# Redesigning an antibody against energy transducer TonB, one step at a time

The target is energy transducer TonB from a Gemmatimonadota bacterium.

Target sequence: MWDQDIEGQTLLRVRVNDVGRVDDVEIMQSSGHPALDTAAVRGARSLRFEPARRNGKRIEVWAQVPVEFSKQAQPGGGDRY

Starting antibody, heavy chain (H:) then light chain (L:), each numbered sequentially: VH: EVQLQQSGTVLARPGASVKMSCEASGYTSTVVEIHWVKQRPGQGLEWIGAILLYSGYISYIQKFKGKAKLTAVTSTTSVYMELSSLTNEDSAVYYCTLWDLSTGRDYWGQGTLVTVSA VL: EIVLTQSPVTLSVTPGDSVSLSCRASRDVNNYFHWFQQTSHESPRLLIKYADERASGIPSRFSGSGSGTDFTLSINSVETEDFGMYFCQQDGGFIATFGGGTKLEIK

Computed backbone of the complex, before any changes:
């Protein structure tokens, strides 16, 4: 994080493939701060998920990921952006 | 398709400055970064700095603060790097790269050769 | 700044050998860690991103592992086109750094 005083929320949509990796990230709702949005996207690229299943078969899905940035939550690995 | 076209070879004298360009085209993602990398002949890769096109944020590794200056013209997707106070140590190939944060894909320009000699 | 230390500096092998290249970070970089290959006079290319994910078009003989500070690139059955330089990179803090490189050369 460049500025610890910036607050807001970025709503992302991430595509999770059938092996649990993120292979696309879209900003659904900007925080109003491009720097926070960029940090949110960078964080989402590194995420790992358990693959989604339908009737026992692994499937690709889109998931919504809200990323919240707050003064009281210091930015750091795995914390909110 | 994504393409990074870099400007041509530069021959310069010590103490001069050089400004090189990187034109990025064919990408569709909003959140992209342009990074600059130095490679001296027979040497490894050195990261110089980056400009985050979505946010306008610019970062440099400490060694290149004051040496390199990155600028962007967002209407044309052109990014520039200026190197100042050139010395023989600046003789290298300089790559621009595009990191597409949405897709996780990475693209490299062909490099710009800079030769500094008296 | 985060220092990446690659070892060995040079690795001499015969085609068909399997090898592992090591990279150690001076601080925890989680999985914001990538491997690049540079053969001949061409620009480097991304091999492995986020520690263990092969980039598009990379053969399955390449694999990555590790997290935090210790990372490994493995090449099963080295092919003649694999000889060249290998660089690790971290980019977790908006300032990236590269390791010094490992040269993979024919024995």
């Amino acid at each position: 994080m460049w500025d610890q005083d910036i607050e807001g929320q970025t709503l992302l949509r991430v595509r999770v493939n059938d092996v649990g990796r993120v292979d696309d990230v879209e900003i659904m709702q900007s925080s109003g701060h491009p720097a926070l949005d960029t940090a949110a996207v960078r964080g989402a690229r590194s995420l790992r998920f358990e693959p989604a299943r339908r009737n026992g078969k692994r499937i690709e899905v889109w998931a919504q990921v809200p990323v919240e940035f707050s003064k009281q939550a210091q930015p750091g690995g795995g914390d909110r952006y | 398709e994504v393409q990074l076209q870099q400007s041509g070879t530069v021959l310069a004298r010590p103490g001069a400055s050089v400004k090189m360009s990187c034109e990025a085209s064919g990408y569709t993602s909003t959140v992209v970064e342009i990074h600059w990398v130095k490679q001296r002949p027979g040497q490894g890769l050195e990261w110089i700095g980056a400009i985050l096109l979505y946010s306008g944020y610019i970062s440099y590794i400490q060694k290149f603060k004051g040496k390199a200056k990155l600028t962007a013209v967002t209407s044309t997707t052109s990014v520039y790097m200026e190197l100042s106070s050139l010395t023989n140590e600046d003789s290298a190939v300089y790559y621009c790269t595009l990191w597409d944060l949405s897709t996780g894909r990475d693209y490299w320009g062909q490099g710009t050769l800079v030769t500094v000699s008296a | 700044e985060i220092v990446l230390t690659q070892s060995p500096v040079t690795l001499s092998v015969t085609p068909g050998d399997s090898v592992s290249l090591s990279c150690r970070a001076s601080r925890d970089v989680n999985n914001y860690f990538h491997w690049f290959q540079q053969t001949s006079h061409e620009s480097p290319r991304l091999l492995i991103k986020y520690a263990d994910e092969r980039a598009s078009g990379i053969p399955s003989r390449f694999s990555g592992s590790g997290s935090g500070t210790d990372f490994t690139l493995s090449i099963n059955s080295v092919e003649t086109e694999d000889f060249g330089m290998y660089f690790c990179q971290q980019d977790g803090g908006f300032i990236a750094t590269f390791g010094g490189g490992t040269k993979l050369e024919i024995k």

The structures here are computer predictions, and the outcomes come from scoring those predicted interfaces, not from measurement.

## 1. H:S55->R/H:Y57->R

Q: In CDR-H2, what do two arginines do in place of S55 and Y57?

A: The pair is predicted to diminish binding greatly, so the starting design remains the parent. There, H:S55 packs on the target's P34, while H:Y57 has no steady contact. With both arginines, the model can't settle on a confident placement. Two bulky, charged side chains may simply suit the surface around a proline poorly, though the pair doesn't show which one matters more.

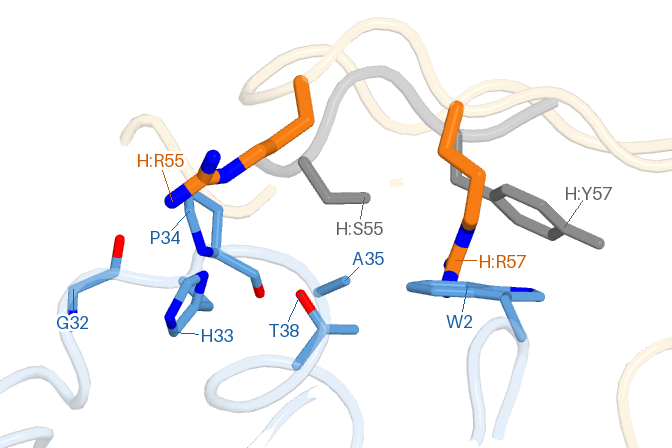
With the old side chains in gray, the new in orange and the target in blue, H:S55->R/H:Y57->R is laid onto the parent's pose near target residues H33, P34, A35 and T38. Each close-up shows one of several predicted models, with close polar atoms joined by dashes; the text follows the consensus of the predictions, so the two can differ.

## 2. L:D52->I/L:G92->A

Q: What follows from putting isoleucine at L:52 in CDR-L2 and alanine at L:92 in CDR-L3?

A: This variant ranks worse, and the parent stays. L:D52 forms salt bridges with the target's R21 and R48; L:G92 makes no steady contact. The variant's pose is uncertain. Isoleucine has no charge to offer two arginines, which probably hurts, but the alanine can't be ruled out as a contributor.

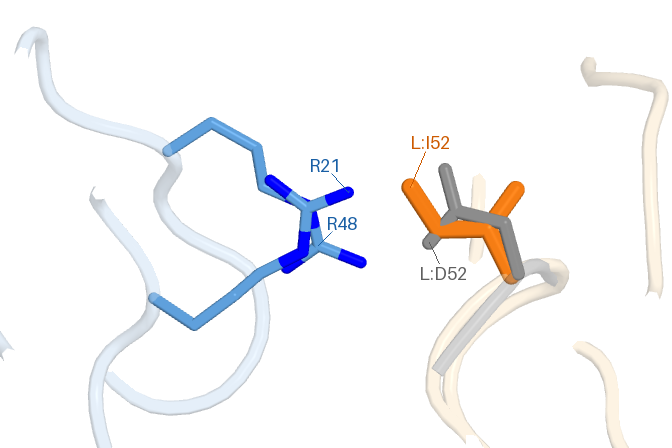
L:D52->I is laid onto the parent's pose beside target residues R21 and R48.

## 3. L:Y32->G

Q: How does the design respond when Y32, in CDR-L1, becomes glycine?

A: Computed binding goes down, and the change is dropped. In the parent, the tyrosine's side chain hydrogen-bonds to the backbone of the target's R42 and to S46, and also packs on S46. Glycine has no side chain to do any of this, a likely reason the predicted pose loses its certainty.

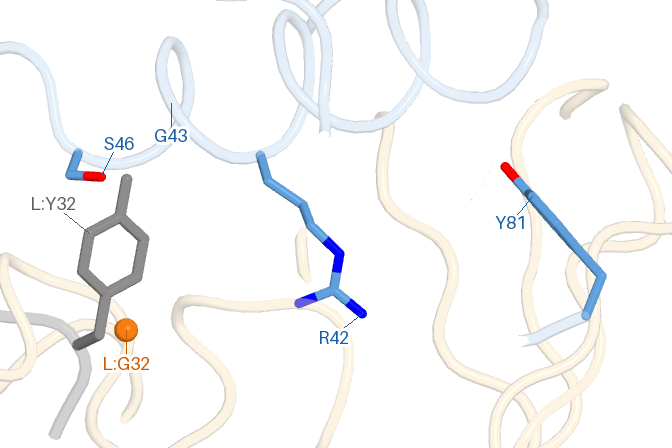
L:Y32->G is shown near target residues R42, G43, S46 and Y81.

## 4. L:D52->Q

Q: What if L:52 becomes glutamine, with nothing else altered?

A: Predicted binding is weaker, so the parent keeps its aspartate. Glutamine is polar but neutral, so it can't replace the salt bridges to the target's R21 and R48, and no confident pose emerges. Because this change stands alone, it suggests that the negative charge itself matters here.

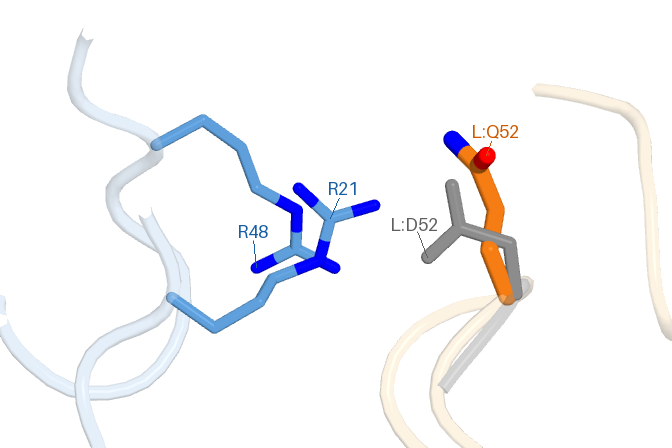
L:D52->Q is laid onto the parent's pose beside target residues R21 and R48.

## 5. H:S102->N/L:Y32->Q

Q: What is the effect of asparagine at H:102 in CDR-H3 together with glutamine at L:32?

A: The pair is predicted to boost binding and becomes the new parent. H:N102 keeps every contact the serine had: backbone and side-chain hydrogen bonds to the backbone of the target's V25, plus a backbone hydrogen bond to R45. L:Q32 touches R42 and S46 only lightly, less than the tyrosine did. The contacts therefore don't explain the gain, and the credit can't be divided.

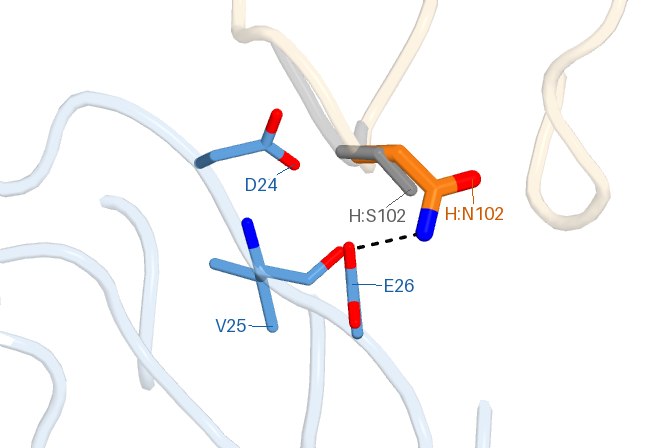
H:S102->N is shown near target residues D24, V25 and E26.

## 6. H:E33->D/L:Y50->R

Q: What happens with a shorter acid at H:33 in CDR-H1 and an arginine at L:50 in CDR-L2?

A: This combination ranks far worse, and the parent is unchanged. H:E33 forms a salt bridge with the target's R42. L:Y50 packs on R45 and S46, and its backbone hydrogen-bonds to R48. The model loses confidence in the whole arrangement. An arginine set among the target's arginines should meet repulsion, though the shortened acid may share the blame.

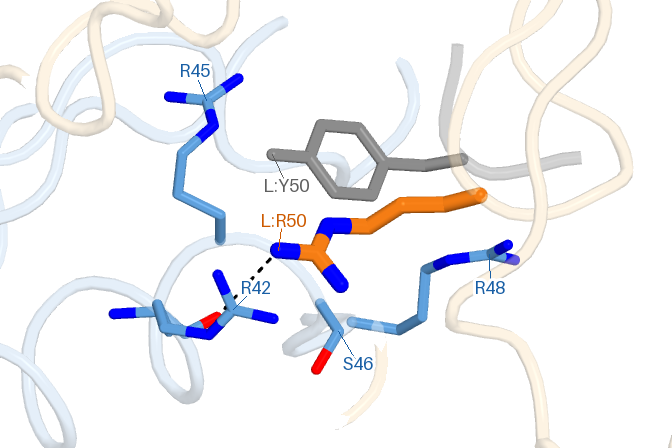
L:Y50->R is shown near target residues R42, R45, S46 and R48.

## 7. H:L101->W/H:N102->D

Q: How do tryptophan at H:101 and aspartate at H:102, side by side in CDR-H3, affect the design?

A: They are predicted to make it bind much more weakly, so neither is kept. The parent's H:L101 packs on the target's R42, and H:N102 holds the hydrogen bonds to V25 and R45. Neither role survives in a confident pose. The new negative charge, close to the target's D23 and D24, may be unwelcome, but the larger tryptophan is an equally open suspect.

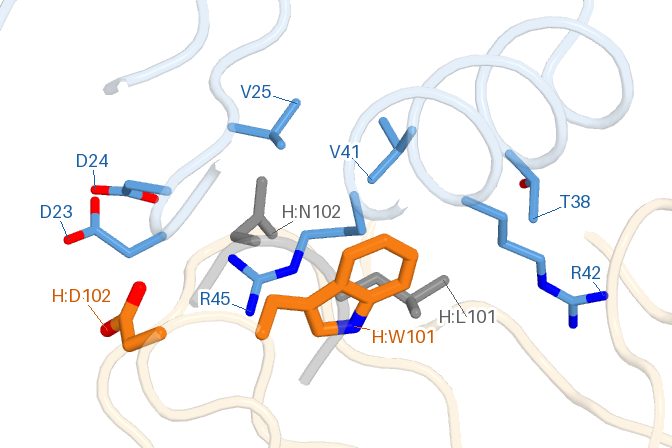
H:L101->W/H:N102->D is shown near target residues D23, D24, V25, R42 and R45.

## 8. L:N31->H/L:D52->E

Q: What do histidine at L:31 in CDR-L1 and the longer acid glutamate at L:52 do?

A: Computed binding goes down, and the parent stands. L:E52 keeps a salt bridge with the target's R21 but loses the one with R48. L:H31 packs on R48, giving up the asparagine's hydrogen bond to the backbone of S46. A new salt bridge from L:D91 to R42 doesn't make up the difference. Glutamate's extra length may fit the arginine pair less well, though the histidine clouds that reading.

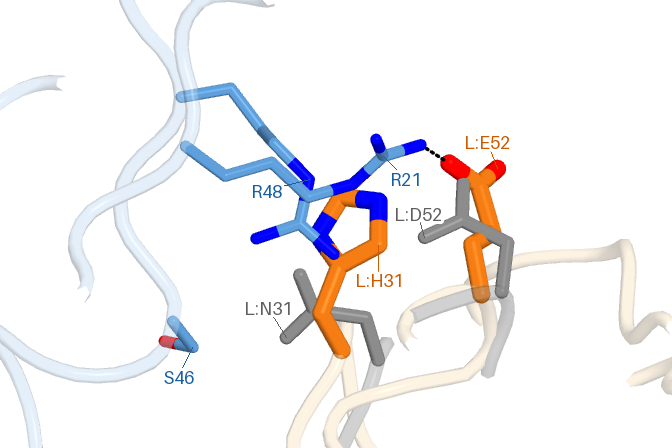
L:N31->H/L:D52->E is shown near target residues R21, S46 and R48.

## 9. H:T103->D

Q: What does an aspartate bring at H:103 in CDR-H3?

A: The variant ranks worse, leaving the parent in place. The threonine's backbone hydrogen bond to the target's R45 disappears, and the aspartate finds no steady contact of its own. H:Y54 also shifts, losing its contacts with P34 and D37 while gaining packing on V41. Repulsion from the nearby D23 and D24 is a plausible cause.

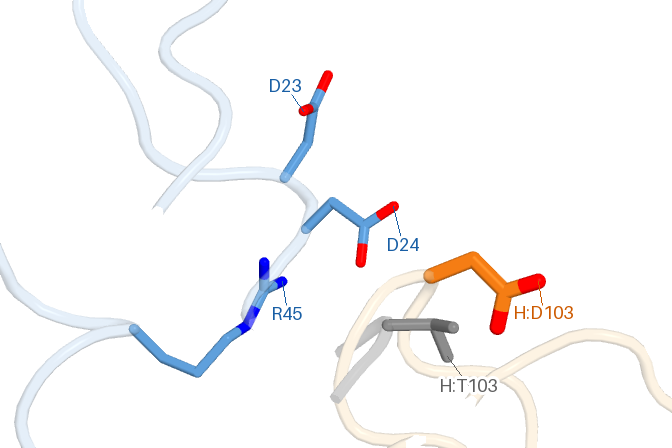
H:T103->D is shown near target residues D23, D24 and R45.

## 10. H:L52->D

Q: What if the leucine at H:52, in CDR-H2, becomes aspartate?

A: Predicted binding is stronger, and this change joins the parent. The leucine only grazes the target's T38, whereas the aspartate packs on it and forms a hydrogen bond. A polar side chain is probably a better partner for threonine's hydroxyl than a greasy one. The gain comes despite two small losses on the light chain: packing of L:E53 on R21 and a backbone hydrogen bond from L:G93 to R42.

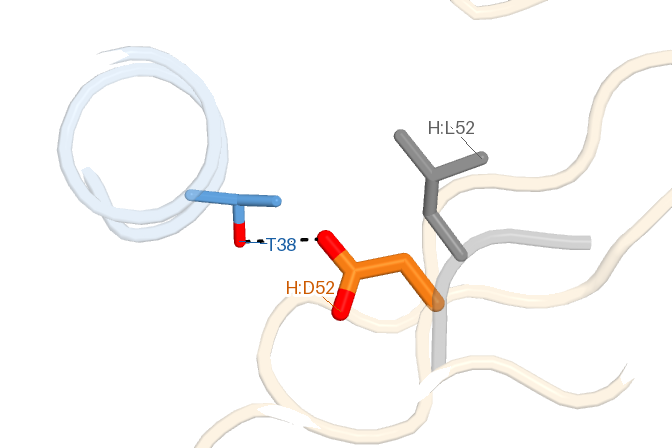
H:L52->D is shown beside target residue T38.

## 11. H:Y57->L/L:F94->R

Q: What results from leucine at H:57 in CDR-H2 plus arginine at L:94 in CDR-L3?

A: The pair is predicted to bind more tightly than the parent and replaces it. The contacts say little about why: both new residues make only slight contact with the target's A35. Before, H:Y57 had no steady contact and L:F94 only brushed R42. The gain belongs to the pair, without a clear explanation.

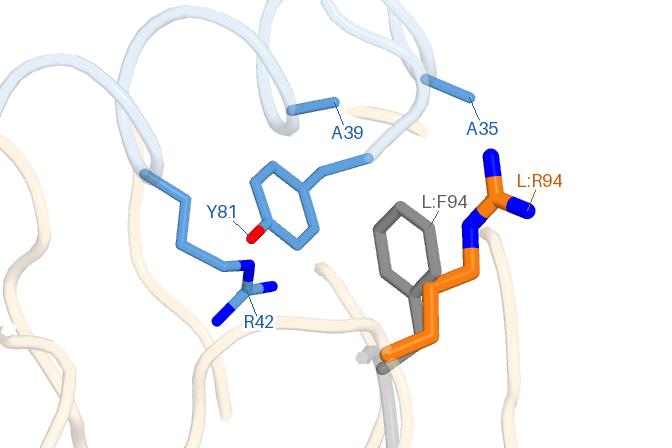
L:F94->R is shown near target residues A35, A39, R42 and Y81.

## 12. H:Y54->E/L:G92->L

Q: How does the design fare with glutamate at H:54 in CDR-H2 and leucine at L:92 in CDR-L3?

A: Computed binding drops sharply, so both changes are discarded. H:Y54 packs on the target's I27, P34 and D37, and also hydrogen-bonds to D37. L:G92 lies lightly against R42 and Y81. No trustworthy pose remains. Glutamate lacks the aromatic ring and would bring a negative charge towards D37, a likely problem, but the leucine could contribute too.

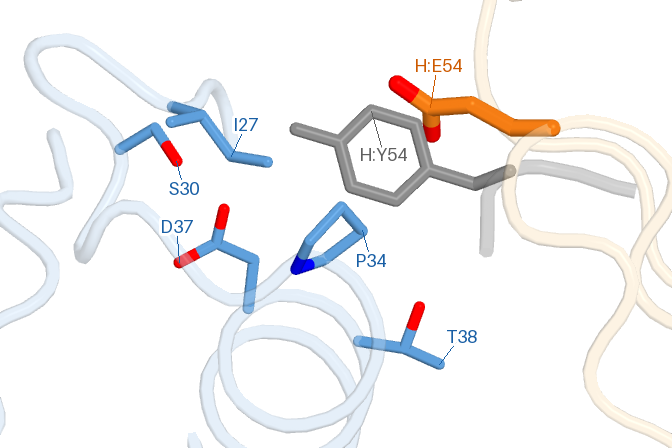
H:Y54->E is laid onto the parent's pose near target residues I27, P34, D37 and T38.

## 13. H:G104->R/L:D91->I

Q: What comes of arginine at H:104 in CDR-H3 with isoleucine at L:91 in CDR-L3?

A: The variant ranks far worse, and the parent holds. Yet H:R104 gains contacts: its side chain hydrogen-bonds to the backbone of the target's V22 and packs on V22, D23 and R45. L:I91 touches R42 as lightly as the aspartate did. Bringing a positive charge against R45 and removing a negative one near R42 may both cost more than the new contacts return.

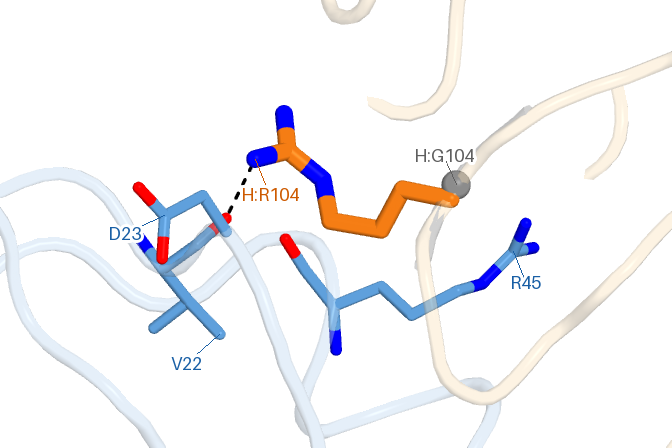
H:G104->R is shown near target residues V22, D23 and R45.

## 14. L:Q32->S

Q: What does shortening L:32 in CDR-L1 from glutamine to serine do?

A: It is predicted to diminish binding severely, so glutamine stays. In the current parent, L:Q32 hydrogen-bonds through its side chain to the backbone of the target's R42 and packs on S46. Serine is also polar but much shorter, and probably can't reach as far; the pose becomes unreliable.

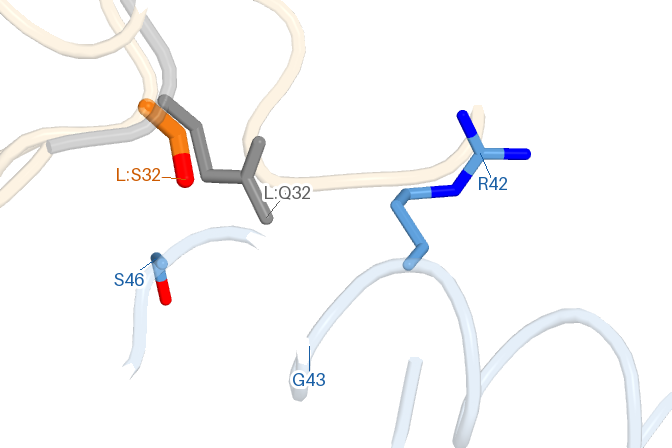
L:Q32->S is laid onto the parent's pose near target residues R42, G43 and S46.

## 15. L:G92->R

Q: What is the effect of arginine at L:92 in CDR-L3?

A: Predicted binding is far weaker, and the parent keeps its glycine. That glycine sits lightly against the target's R42 and Y81. A large, positive side chain next to R42 likely brings both crowding and repulsion, and the model finds no dependable pose.

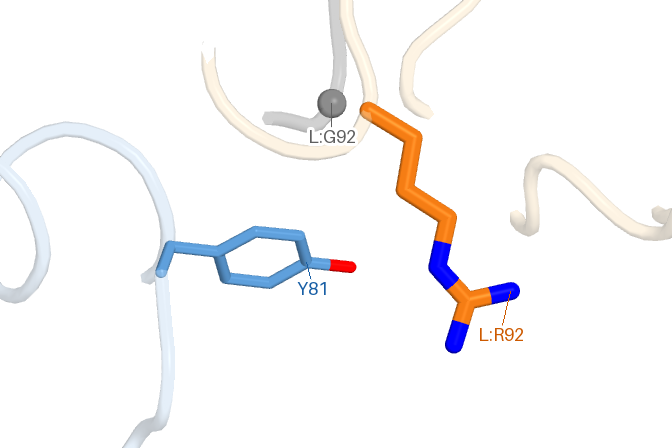
L:G92->R is laid onto the parent's pose beside target residue Y81.

## 16. L:Q32->H

Q: Can histidine take the place of glutamine at L:32?

A: Computed binding is about the same, so the parent stays with glutamine. L:H32 packs on the target's R42 and S46 and hydrogen-bonds to S46, while L:N31 gains a hydrogen bond to S46 as well. Histidine is another polar side chain with some reach, which may be why it serves about equally well.

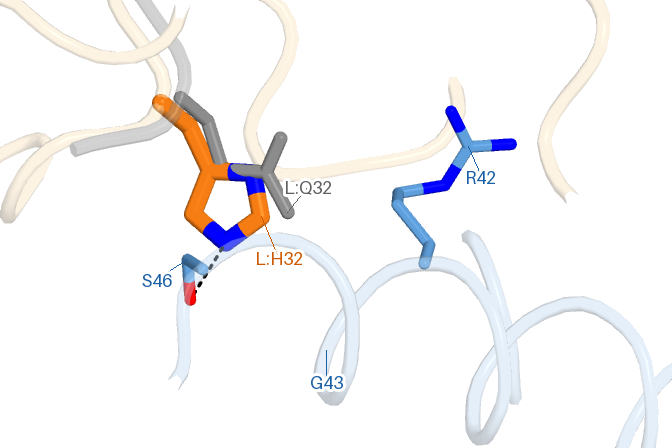
L:Q32->H is shown near target residues R42, G43 and S46.

## 17. H:D106->E/L:E53->Q

Q: What do glutamate at H:106 in CDR-H3 and glutamine at L:53 in CDR-L2 do together?

A: The pair ranks better and is carried forward. H:106 has no steady contact before or after, and L:Q53 packs on the target's R21 just as the glutamate did. Nearby, L:Q32 gains packing on R42 and a hydrogen bond to S46, and the backbone of L:N30 also bonds to S46, while L:Y50 loses its backbone bond to R48. Those gains may help, but neither change can be singled out.

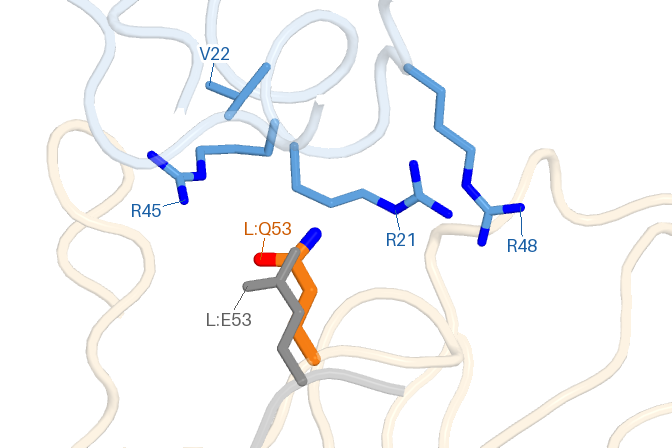
L:E53->Q is shown near target residues R21, V22, R45 and R48.

## The best design

The last parent is the best overall, and is predicted to bind far more tightly than the start. It carries H:L52->D/H:Y57->L/H:S102->N/H:D106->E and L:Y32->Q/L:E53->Q/L:F94->R.

Final sequence: VH: EVQLQQSGTVLARPGASVKMSCEASGYTSTVVEIHWVKQRPGQGLEWIGAIDLYSGLISYIQKFKGKAKLTAVTSTTSVYMELSSLTNEDSAVYYCTLWDLNTGREYWGQGTLVTVSA VL: EIVLTQSPVTLSVTPGDSVSLSCRASRDVNNQFHWFQQTSHESPRLLIKYADQRASGIPSRFSGSGSGTDFTLSINSVETEDFGMYFCQQDGGRIATFGGGTKLEIK

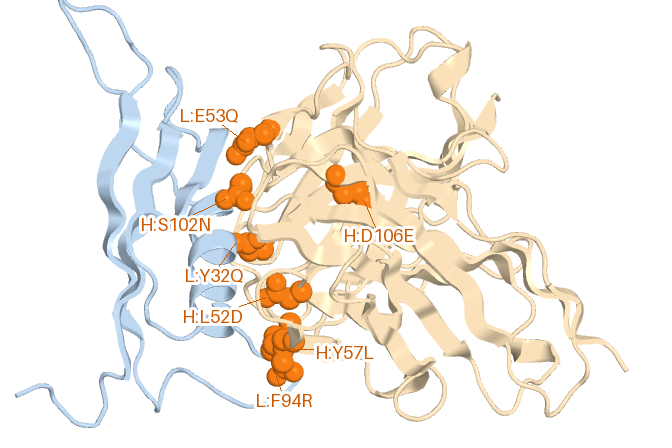
The whole final complex shows the target in pale blue and the binder in pale orange, with side chains that differ from the start as orange spheres.

## What this target wants from a binder

The target's site is rich in arginines, and the predictions favor meeting them with well-placed acids. L:D52 is the clearest case: it bridges R21 and R48, and neutral glutamine alone ranks worse. Isoleucine and glutamate also lose there, though each was tested alongside another change. H:E33 pairs with R42 and is best kept, with the doubt that its shorter replacement was tried only in a pair.

At L:32, the predictions favor a polar side chain with reach. Glutamine and histidine rank about equally, while glycine and serine fall short. On the heavy chain, H:D52 suits T38, H:Y54 offers an aromatic surface to I27, P34 and D37, and H:N102 and H:T103 hold hydrogen bonds to V25 and R45.

Extra positive charge near the arginines is best avoided: arginine at L:92 fails alone, and at L:50 and H:104 it appears in losing pairs. It isn't banned everywhere, since L:R94 belongs to a winning pair. Extra acid near D23 and D24 also looks risky, as H:T103->D shows. Finally, L:92 is best left as glycine, since every replacement tried there, alone or in a pair, ranks worse.